Antibody Fv designs against the antirestriction protein ArdR

The target is ArdR from the Pseudomonas syringae group: MQQLIEALRSTAAKWRAGNLEYREGVVLIWQGAVYGWKDSLRDPSDENPGVYAVNETDHIFIAEGGDECNGAKCWVAAVLDNK

The starting Fv, numbered sequentially along each chain: VH: QVQLQESGPGLVKPSETLSLTCTVSGGSISSGFQYFGWIRQPPGKGLEWIGSIFNSGIINYNPSLKSRVTISVDTSKNQFSLKMNSMTAADTAVYYCARDGLKPDDEKELRPSGNFEYWGQGTLVTVSS VL: QSALTQPPSVSGAPGQRVAISCTGSSAIIRAHTYIHWYQQLPRTAPKLLIYGNDKRPSGVPDRFSGSQSGTSASLVITGLQPEDEADYFCQSGNIRSFYAVFGTGTKVTVL

Folding the sequences together gives this model.
């Protein structure tokens, strides 16, 4: 769990460092790599279940529920640590 | 202006592996967010998507070809590549490399648009003994 | 393999209107699927003509238009000109799965 969280945060931070105009919103991560960005944590059905989103303050969310055909049903906080 | 150019052998023997490379010029493929594809067209026939790769390394394959296709990216050479095993006469085609024409949406989202705006000129690959 | 079905050919005289259909199953044309269109002149690479169902890239004349409804899409060419004689392909792209499917192709002949 901790290694995954650190990897997701590091991956998102590296992407944002190379893409400075995308300061807010969420970085979308699938299989350990960035495939997109959205201006807010919205529309879970746009994503497959199991996608991670990392916001500008390093909070991590996972797309849960649903299936490949319909997309995910909700965003769920993956870690609620001292925030 | 972004340009793509396919390179590789024009003749492949049956059962051998095709190896093609697409060289991108007019911009670094390591920057930002980019999505590249391989598409083929048998002579006189339609287009078939083989697979695509993000510059981050995420790969999507046509399920009908997945068992014998490998796509990769080499950002240090500004290239992405296709390998296709077990070639047969049915694989004779013009092979194109292409890039998604995505532009950053500074306001709402950034992801592949699902189209191919930039294409290489194509290279004919013939499978013959 | 699944494909998007197009008529093999359509024809029209200069100045006329032609339409090209592109039909798929609900497995191919579904939520988050967009239809794109390409023009291919002989012995050249395809050129993006319409993207996102109905949008034209810069430099594409407004006599080309696209639409999508249900499991069907259409490319319309008005004011048909001799240089429009080419092959036309539709292509579905899904922004969630990133899979692409090309149509069977339509040859447009200008009489």
């Amino acid at each position: 769990m901790q290694q995954l969280i650190e990897a997701l945060r590091s991956t998102a931070a590296k992407w944002r460092a190379g893409n400075l105009e995308y300061r807010e919103g969420v970085v979308l991560i699938w299989q350990g790599a960035v495939y997109g960005w959205k201006d807010s944590l919205r529309d879970p059905s746009d994503e497959n279940p199991g996608v991670y989103a990392v916001n500008e303050t390093d909070h991590i969310f996972i797309a849960e529920g649903g299936d490949e055909c319909n997309g995910a049903k909700c965003w769920v906080a993956a870690v609620l640590d001292n925030k | 202006q972004v340009q793509l150019q396919e390179s590789g052998p024009g003749l492949v023997k049956p059962s051998e592996t095709l190896s093609l490379t697409c060289t991108v010029s007019g911009g670094s493929i390591s920057s930002g967010f980019q999505y590249f594809g391989w598409i083929r067209q048998p002579p006189g026939k339609g287009l078939e998507w083989i697979g695509s790769i993000f510059n981050s390394g995420i790969i999507n394959y046509n399920p009908s070809l997945k068992s014998r296709v490998t796509i990769s990216v080499d950002t240090s050479k500004n290239q992405f590549s296709l390998k296709m095993n077990s070639m047969t006469a049915a694989d004779t085609a013009v092979y194109y490399c292409a890039r998604d024409g995505l532009k950053p949406d500074d306001e709402k989202e950034l992801r592949p648009s699902g189209n191919f705006e930039y294409w290489g000129q194509g290279t004919l690959v013939t499978v013959s003994s | 393999q699944s494909a998007l079905t197009q008529p093999p050919s359509v024809s029209g005289a200069p100045g006329q209107r032609v339409a090209i259909s592109c039909t798929g199953s609900s497995a191919i044309i579904r939520a988050h699927t967009y239809i794109h269109w390409y023009q291919q002149l002989p012995r050249t690479a395809p050129k993006l003509l319409i993207y996102g169902n109905d949008k034209r890239p810069s430099g594409v004349p407004d006599r080309f238009s696209g639409s999508q409804s249900g499991t069907s899409a259409s490319l319309v060419i008005t004011g048909l000109q001799p240089e429009d004689e080419a092959d036309y392909f539709c292509q579905s792209g899904n922004i969630r799965s990133f899979y692409a499917v090309f149509g069977t192709g339509t040859k447009v002949t200008v009489l």

Every structure and every change in binding here comes from computation, not measurement.

Round 1. The variant with heavy-chain S56D and R111M probably binds the target worse. In CDR-H2, S56 hydrogen-bonds to the backbone of target V34, and aspartate loses that bond. In CDR-H3, R111 forms a salt bridge with target E47, whereas methionine only rests against target Y35 and K38. Light-chain R96 picks up a bridge to E47 but gives up bonds elsewhere. Either replacement could be responsible, and we keep neither.

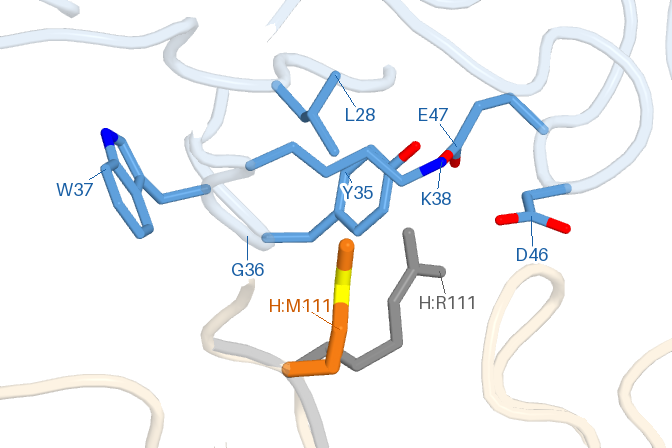
Heavy-chain R111M near target Y35, K38 and E47, with the old side chain gray, the new one orange and target residues blue. Throughout, dashed lines are the polar contacts of just the one model drawn; a bond that most other predictions lack is treated as absent in the text.

Round 2. Relative to the parent sequence, heavy-chain I58L with light-chain I95R makes the predicted interaction stronger. In CDR-H2, isoleucine lies against the small target A33, while leucine reaches W30 and Y35, plausibly a better hydrophobic fit. Light-chain position 95 has no lasting contact before or after, though a positive charge might suit this acidic target. We cannot divide the credit, and both replacements enter the parent sequence.

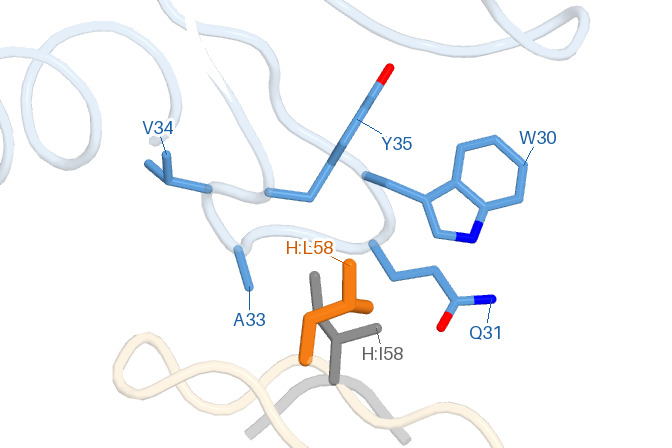
Heavy-chain I58L beside target W30, A33 and Y35.

Round 3. With heavy-chain L58F and K108F in place, predicted binding falls. F58 still touches target W30 and Y35, and adds A33. In CDR-H3, position 108 bonds to target D39 and R42 through its own backbone, and phenylalanine preserves this. The contacts do not explain the decline, and the parent sequence stands.

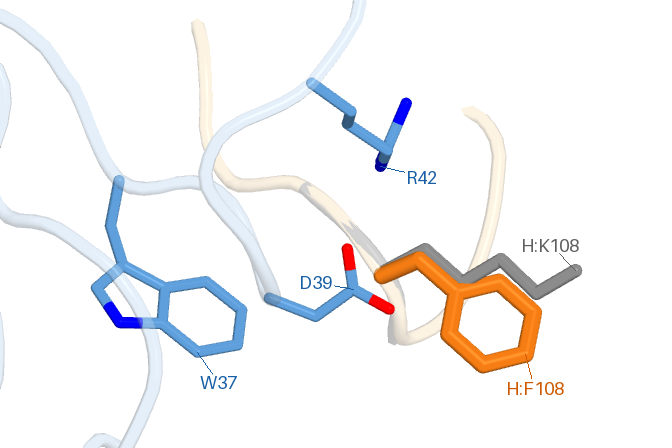
Heavy-chain K108F beside target D39 and R42.

Round 4. Under heavy-chain F33S and S56V, the interface is expected to become much weaker. The F33 ring in CDR-H1 covers target Y35 and G36, while serine holds no steady contact. Valine at 56 has no hydroxyl, and the bond to target V34 disappears. Losing both grips on one strand probably explains the drop, so we discard the pair.

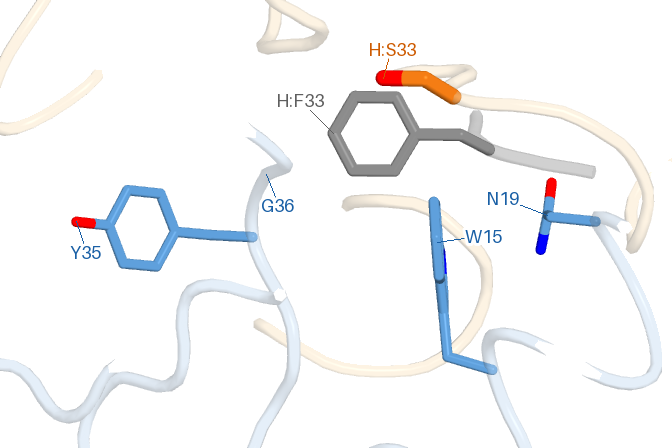
Heavy-chain F33S near target Y35 and G36.

Round 5. Predicted affinity is reduced after heavy-chain L110I and light-chain F98Y. L110, in CDR-H3, nestles among target W15, Y22 and W37. Isoleucine keeps the backbone bond to W37 but packs only against Y22, perhaps because it branches closer to the backbone. Y98, in CDR-L3, meets target Y35 just as phenylalanine does. That makes position 110 the likelier cause, and neither replacement stays.

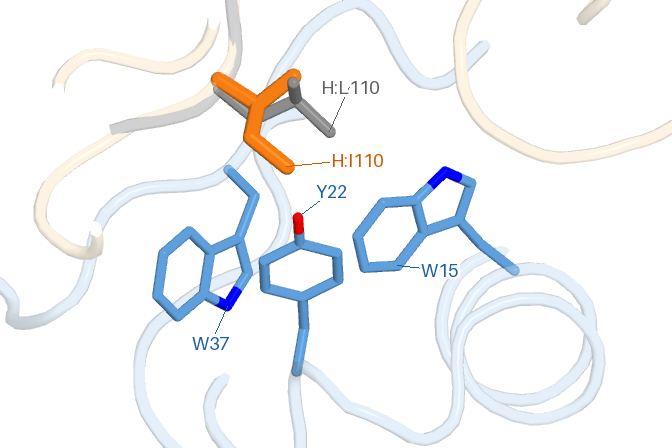
Heavy-chain L110I among target W15, Y22 and W37.

Round 6. When heavy-chain S56T and light-chain G93A are introduced, modelled binding is essentially unchanged. Threonine retains the hydroxyl, along with serine's hydrogen bond and packing at target V34. Light-chain position 93 has no regular contact as either glycine or alanine. The chemistry at the interface is much the same, and we stay with the parent sequence.

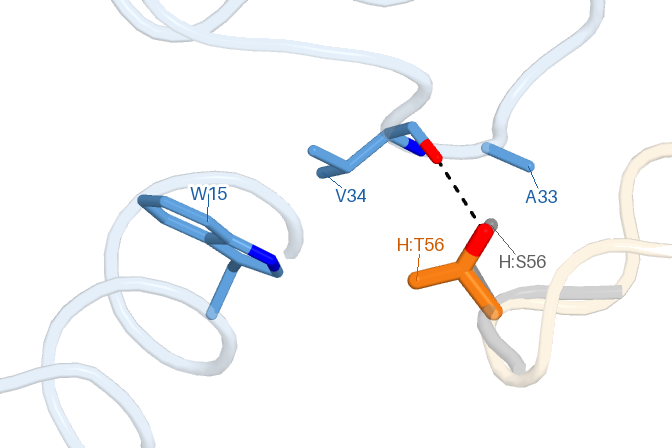
Heavy-chain S56T next to target A33 and V34.

Round 7. The variant with heavy-chain F33L and F54T probably binds about as well as the parent sequence. Leucine at 33 lets go of target G36 but holds Y35. In CDR-H2, F54 also leans on target Y35, while threonine merely grazes V34. Apparently these rings are dispensable while a hydrophobic residue remains at 33. We carry neither replacement forward.

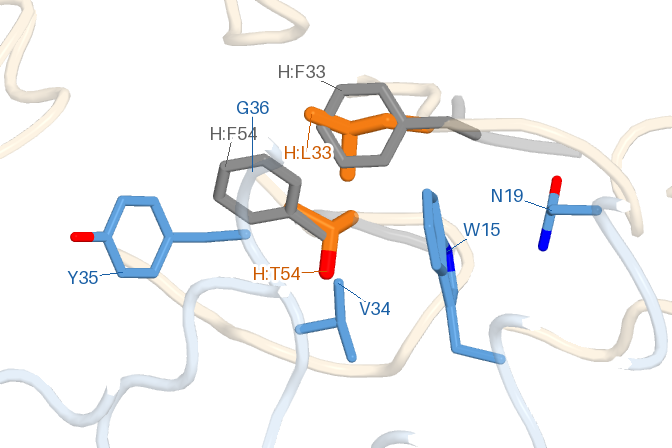
Heavy-chain F33L and F54T around target V34, Y35 and G36.

Round 8. Together, heavy-chain F33L, S56T and E107K and light-chain D54N make the predicted interaction stronger. L33 keeps target Y35, and T56 keeps the bond to V34. Heavy-chain G32 gains a backbone bond to target W15, and L58 now reaches Q31. Position 107, in CDR-H3, only skims target W37, and as lysine D39 too, while light-chain position 54 makes no steady contact. Both shed a negative charge, which may help against an acidic target, but no replacement is isolated. All four join the parent sequence.

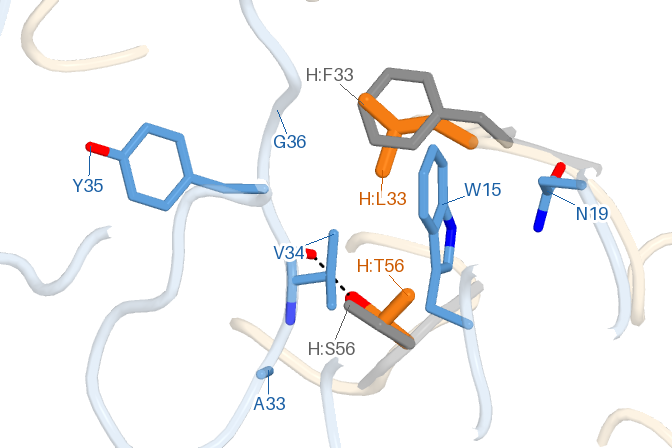
Heavy-chain F33L and S56T near target W15, V34 and Y35.

Round 9. With heavy-chain D105N and light-chain H32F in place, predicted binding stays level. D105, in CDR-H3, hydrogen-bonds to target Y22, which asparagine scarcely reaches. In CDR-L1, phenylalanine sits against target D46 as histidine does. The bond to Y22 seems to matter little, unless something offsets its loss. The parent sequence is unchanged.

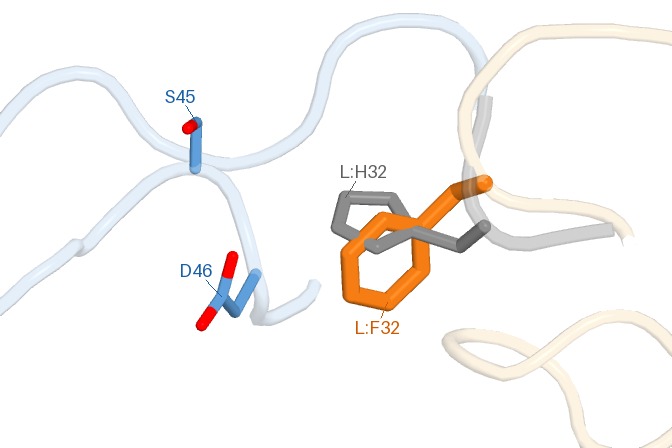
Light-chain H32F beside target S45 and D46.

Round 10. Under heavy-chain T56I and light-chain R96H, the modelled interface becomes far weaker. From CDR-L3, R96 bonds to the backbone of target S45, E68 and C69, and lies along D46, E47, N48, N70 and G71. The shorter histidine manages only a bond to N48. Isoleucine at 56 touches target A33 but loses the V34 bond. Both losses plausibly contribute, and we drop the pair.

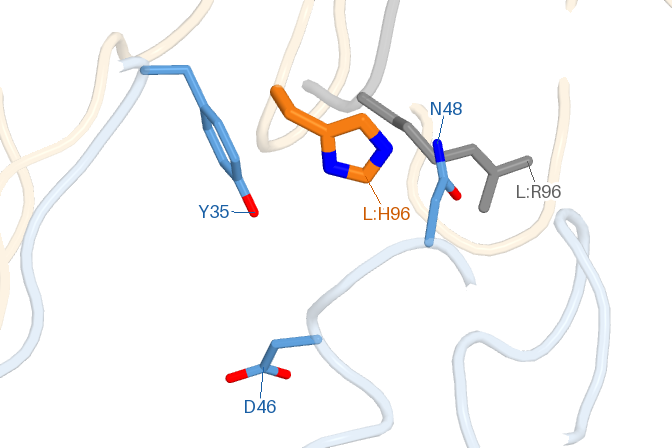
Light-chain R96H near target D46 and N48, with the old binder laid onto the new pose.

Round 11. Predicted affinity is reduced after heavy-chain G32D and F54S and light-chain R30L and F98N. In CDR-H1, D32 retains glycine's backbone bonds to target W15 and N19, but brings a negative charge close to target E21. S54 and N98 both surrender aromatic packing on target Y35, while light-chain position 30 stays marginal. Repulsion and lost packing are both reasonable suspects, and we keep none of the four.

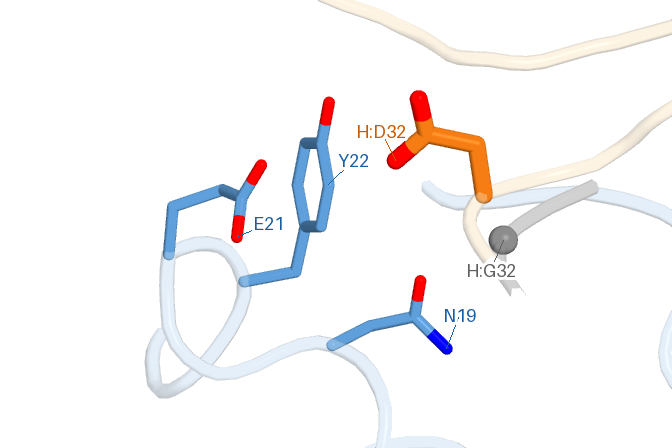
Heavy-chain G32D near target N19, E21 and Y22.

Round 12. When heavy-chain G32L and R111H are introduced, predicted binding is weakened. Leucine preserves the backbone bonds at 32 and adds contact with target Y22. Histidine at 111 rests on target Y35, without the salt bridge to E47. As in round 1, the missing bridge is a likely cause, although position 32 may also prefer glycine. The parent sequence stands.

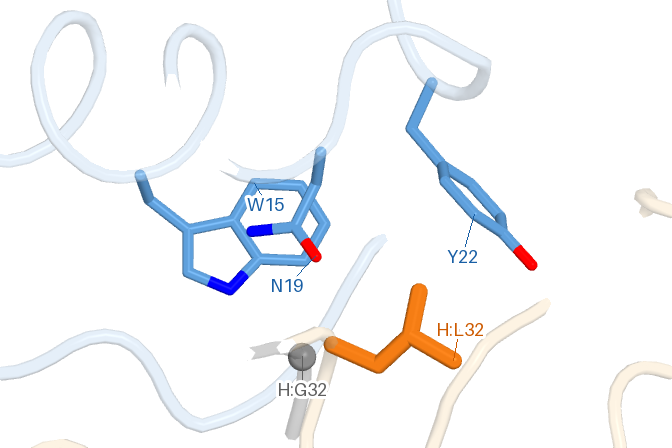
Heavy-chain G32L beside target W15, N19 and Y22.

Round 13. The variant with heavy-chain L58Q, D105A and L110F and light-chain R96S probably binds far worse. Serine at 96 gives up arginine's network, leaving a backbone bond to target N48. Q58 keeps target W30 but loses Q31 and Y35, and A105 leaves target Y22. F110 retains leucine's aromatic partners. Given round 10, we suspect position 96 most, and the whole set is discarded.

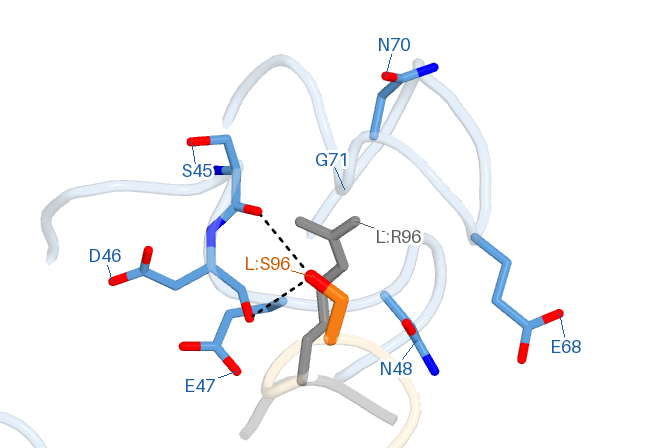
Light-chain R96S among target S45, D46, N48 and E68.

Round 14. Relative to the parent sequence, heavy-chain L58I with K108S makes the predicted interaction neither stronger nor weaker. Isoleucine now reaches target W30 and Y35, trading Q31 for A33, which cautions us against crediting leucine alone in round 2. Serine at 108 keeps the backbone bonds to target D39 and R42, so lysine appears unnecessary. Neither replacement is adopted.

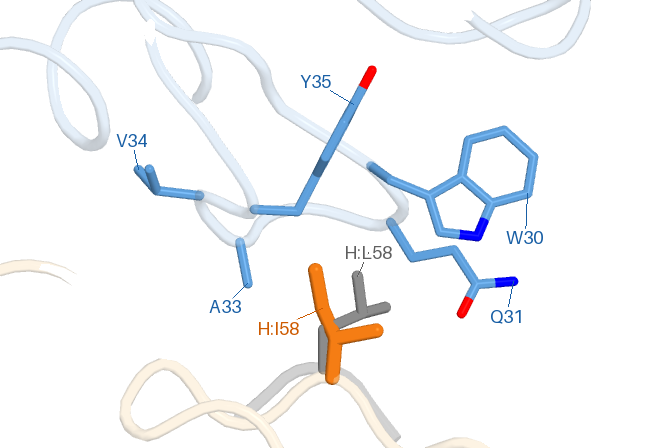
Heavy-chain L58I beside target W30, Q31, A33 and Y35.

Round 15. With heavy-chain L33P, G57S and R111G and light-chain R96E in place, predicted binding falls sharply. E96 abandons arginine's backbone bonds to target S45, E68 and C69, and puts a negative charge near E47, while G111 loses its bridge to that same residue. P33 leaves target Y35, and S57 loses a faint touch on A33. The binder shifts on the target, and heavy-chain G32 and T56 lose their bonds too. The damage is too widespread to assign, and nothing is kept.

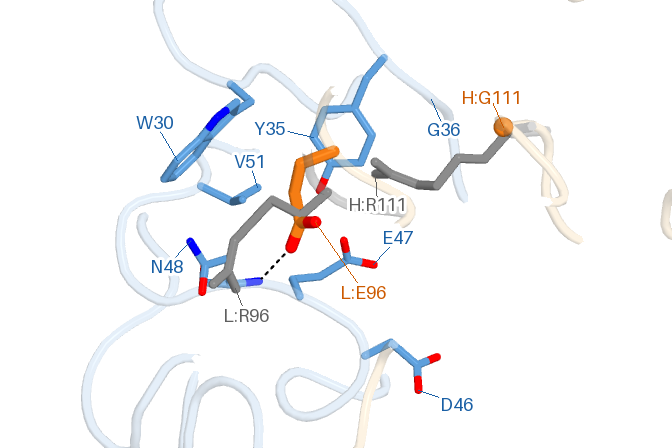
Light-chain R96E and heavy-chain R111G near target Y35, E47 and N48, with the old binder laid onto the new pose.

Round 16. Under heavy-chain T56V and L110T, the interface is expected to become much weaker. Valine has threonine's shape and still touches target V34, but without a hydroxyl it cannot make the hydrogen bond. T110 adds a bond to the backbone of target W37 yet loses W15, and a small polar residue probably fills this aromatic site poorly. We retain the parent sequence.

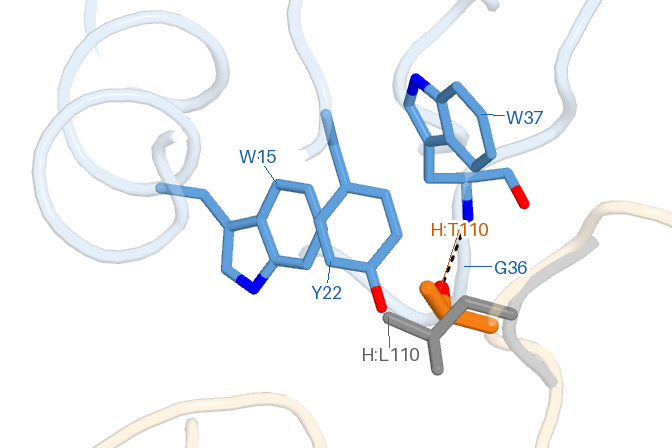
Heavy-chain L110T among target W15, Y22 and W37.

Round 17. Predicted affinity is greatly reduced after heavy-chain L33R and L58A. Arginine only brushes target W15 and Y35, where leucine sits firmly on Y35. Alanine is too short to reach target W30, Q31 or Y35. Stripping hydrophobic cover from both sides of the contact with Y35 is the likely cost, and we reject both replacements.

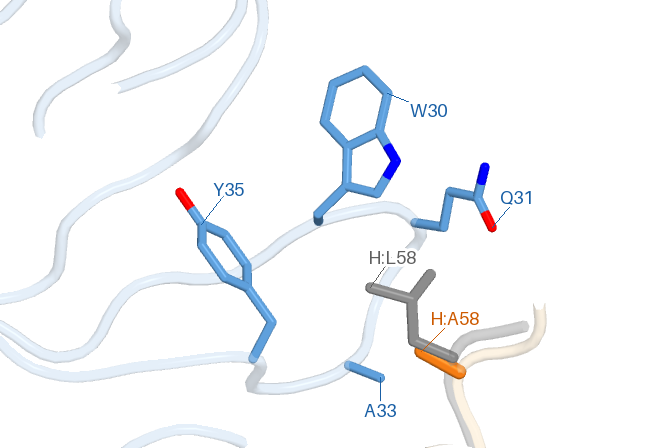
Heavy-chain L58A near target W30, Q31 and Y35.

The best design overall comes from round 8, and carries heavy-chain F33L, S56T, I58L and E107K with light-chain D54N and I95R. It is predicted to bind far better than the starting Fv, through a confidently modelled interface.

Its sequence is: VH: QVQLQESGPGLVKPSETLSLTCTVSGGSISSGLQYFGWIRQPPGKGLEWIGSIFNTGLINYNPSLKSRVTISVDTSKNQFSLKMNSMTAADTAVYYCARDGLKPDDKKELRPSGNFEYWGQGTLVTVSS VL: QSALTQPPSVSGAPGQRVAISCTGSSAIIRAHTYIHWYQQLPRTAPKLLIYGNNKRPSGVPDRFSGSQSGTSASLVITGLQPEDEADYFCQSGNRRSFYAVFGTGTKVTVL

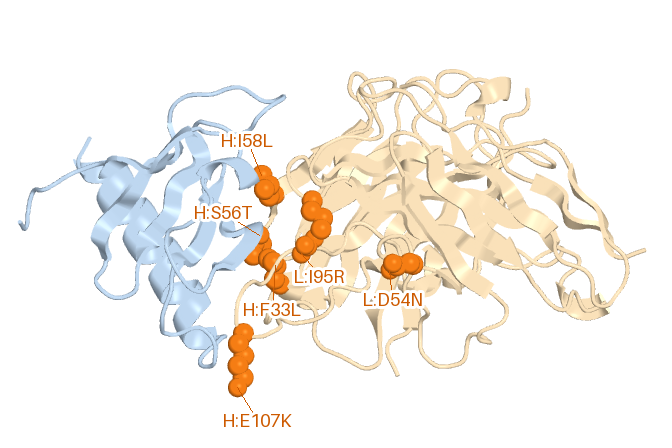
The final complex, with the target pale blue, the binder pale orange and side chains that differ from the start as orange spheres.

So what does ArdR want from a binder? Every round combines replacements, so our answer is an inference from recurring patterns. Around target W30 and Y35, the predictions favor hydrophobic cover: leucine or phenylalanine at heavy-chain 33, leucine or isoleucine at heavy-chain 58, and phenylalanine at light-chain 98. They favor serine or threonine at heavy-chain 56, offering a hydroxyl to the backbone of target V34, and leucine at heavy-chain 110, among target W15, Y22 and W37.

On the acidic loops, the predictions favor arginine at light-chain 96, reaching the target backbone at S45, E68 and C69, and at heavy-chain 111, pairing with target E47. Heavy-chain 32 and 108 bond through their backbones, with glycine favored at 32 and lysine or serine acceptable at 108. Heavy-chain 54 and 105 and light-chain 32 appear more forgiving.

The predictions argue against giving up either arginine or the hydroxyl, against small or charged residues on the hydrophobic patch, against isoleucine or threonine at heavy-chain 110, and against new negative charge beside target E21 or E47.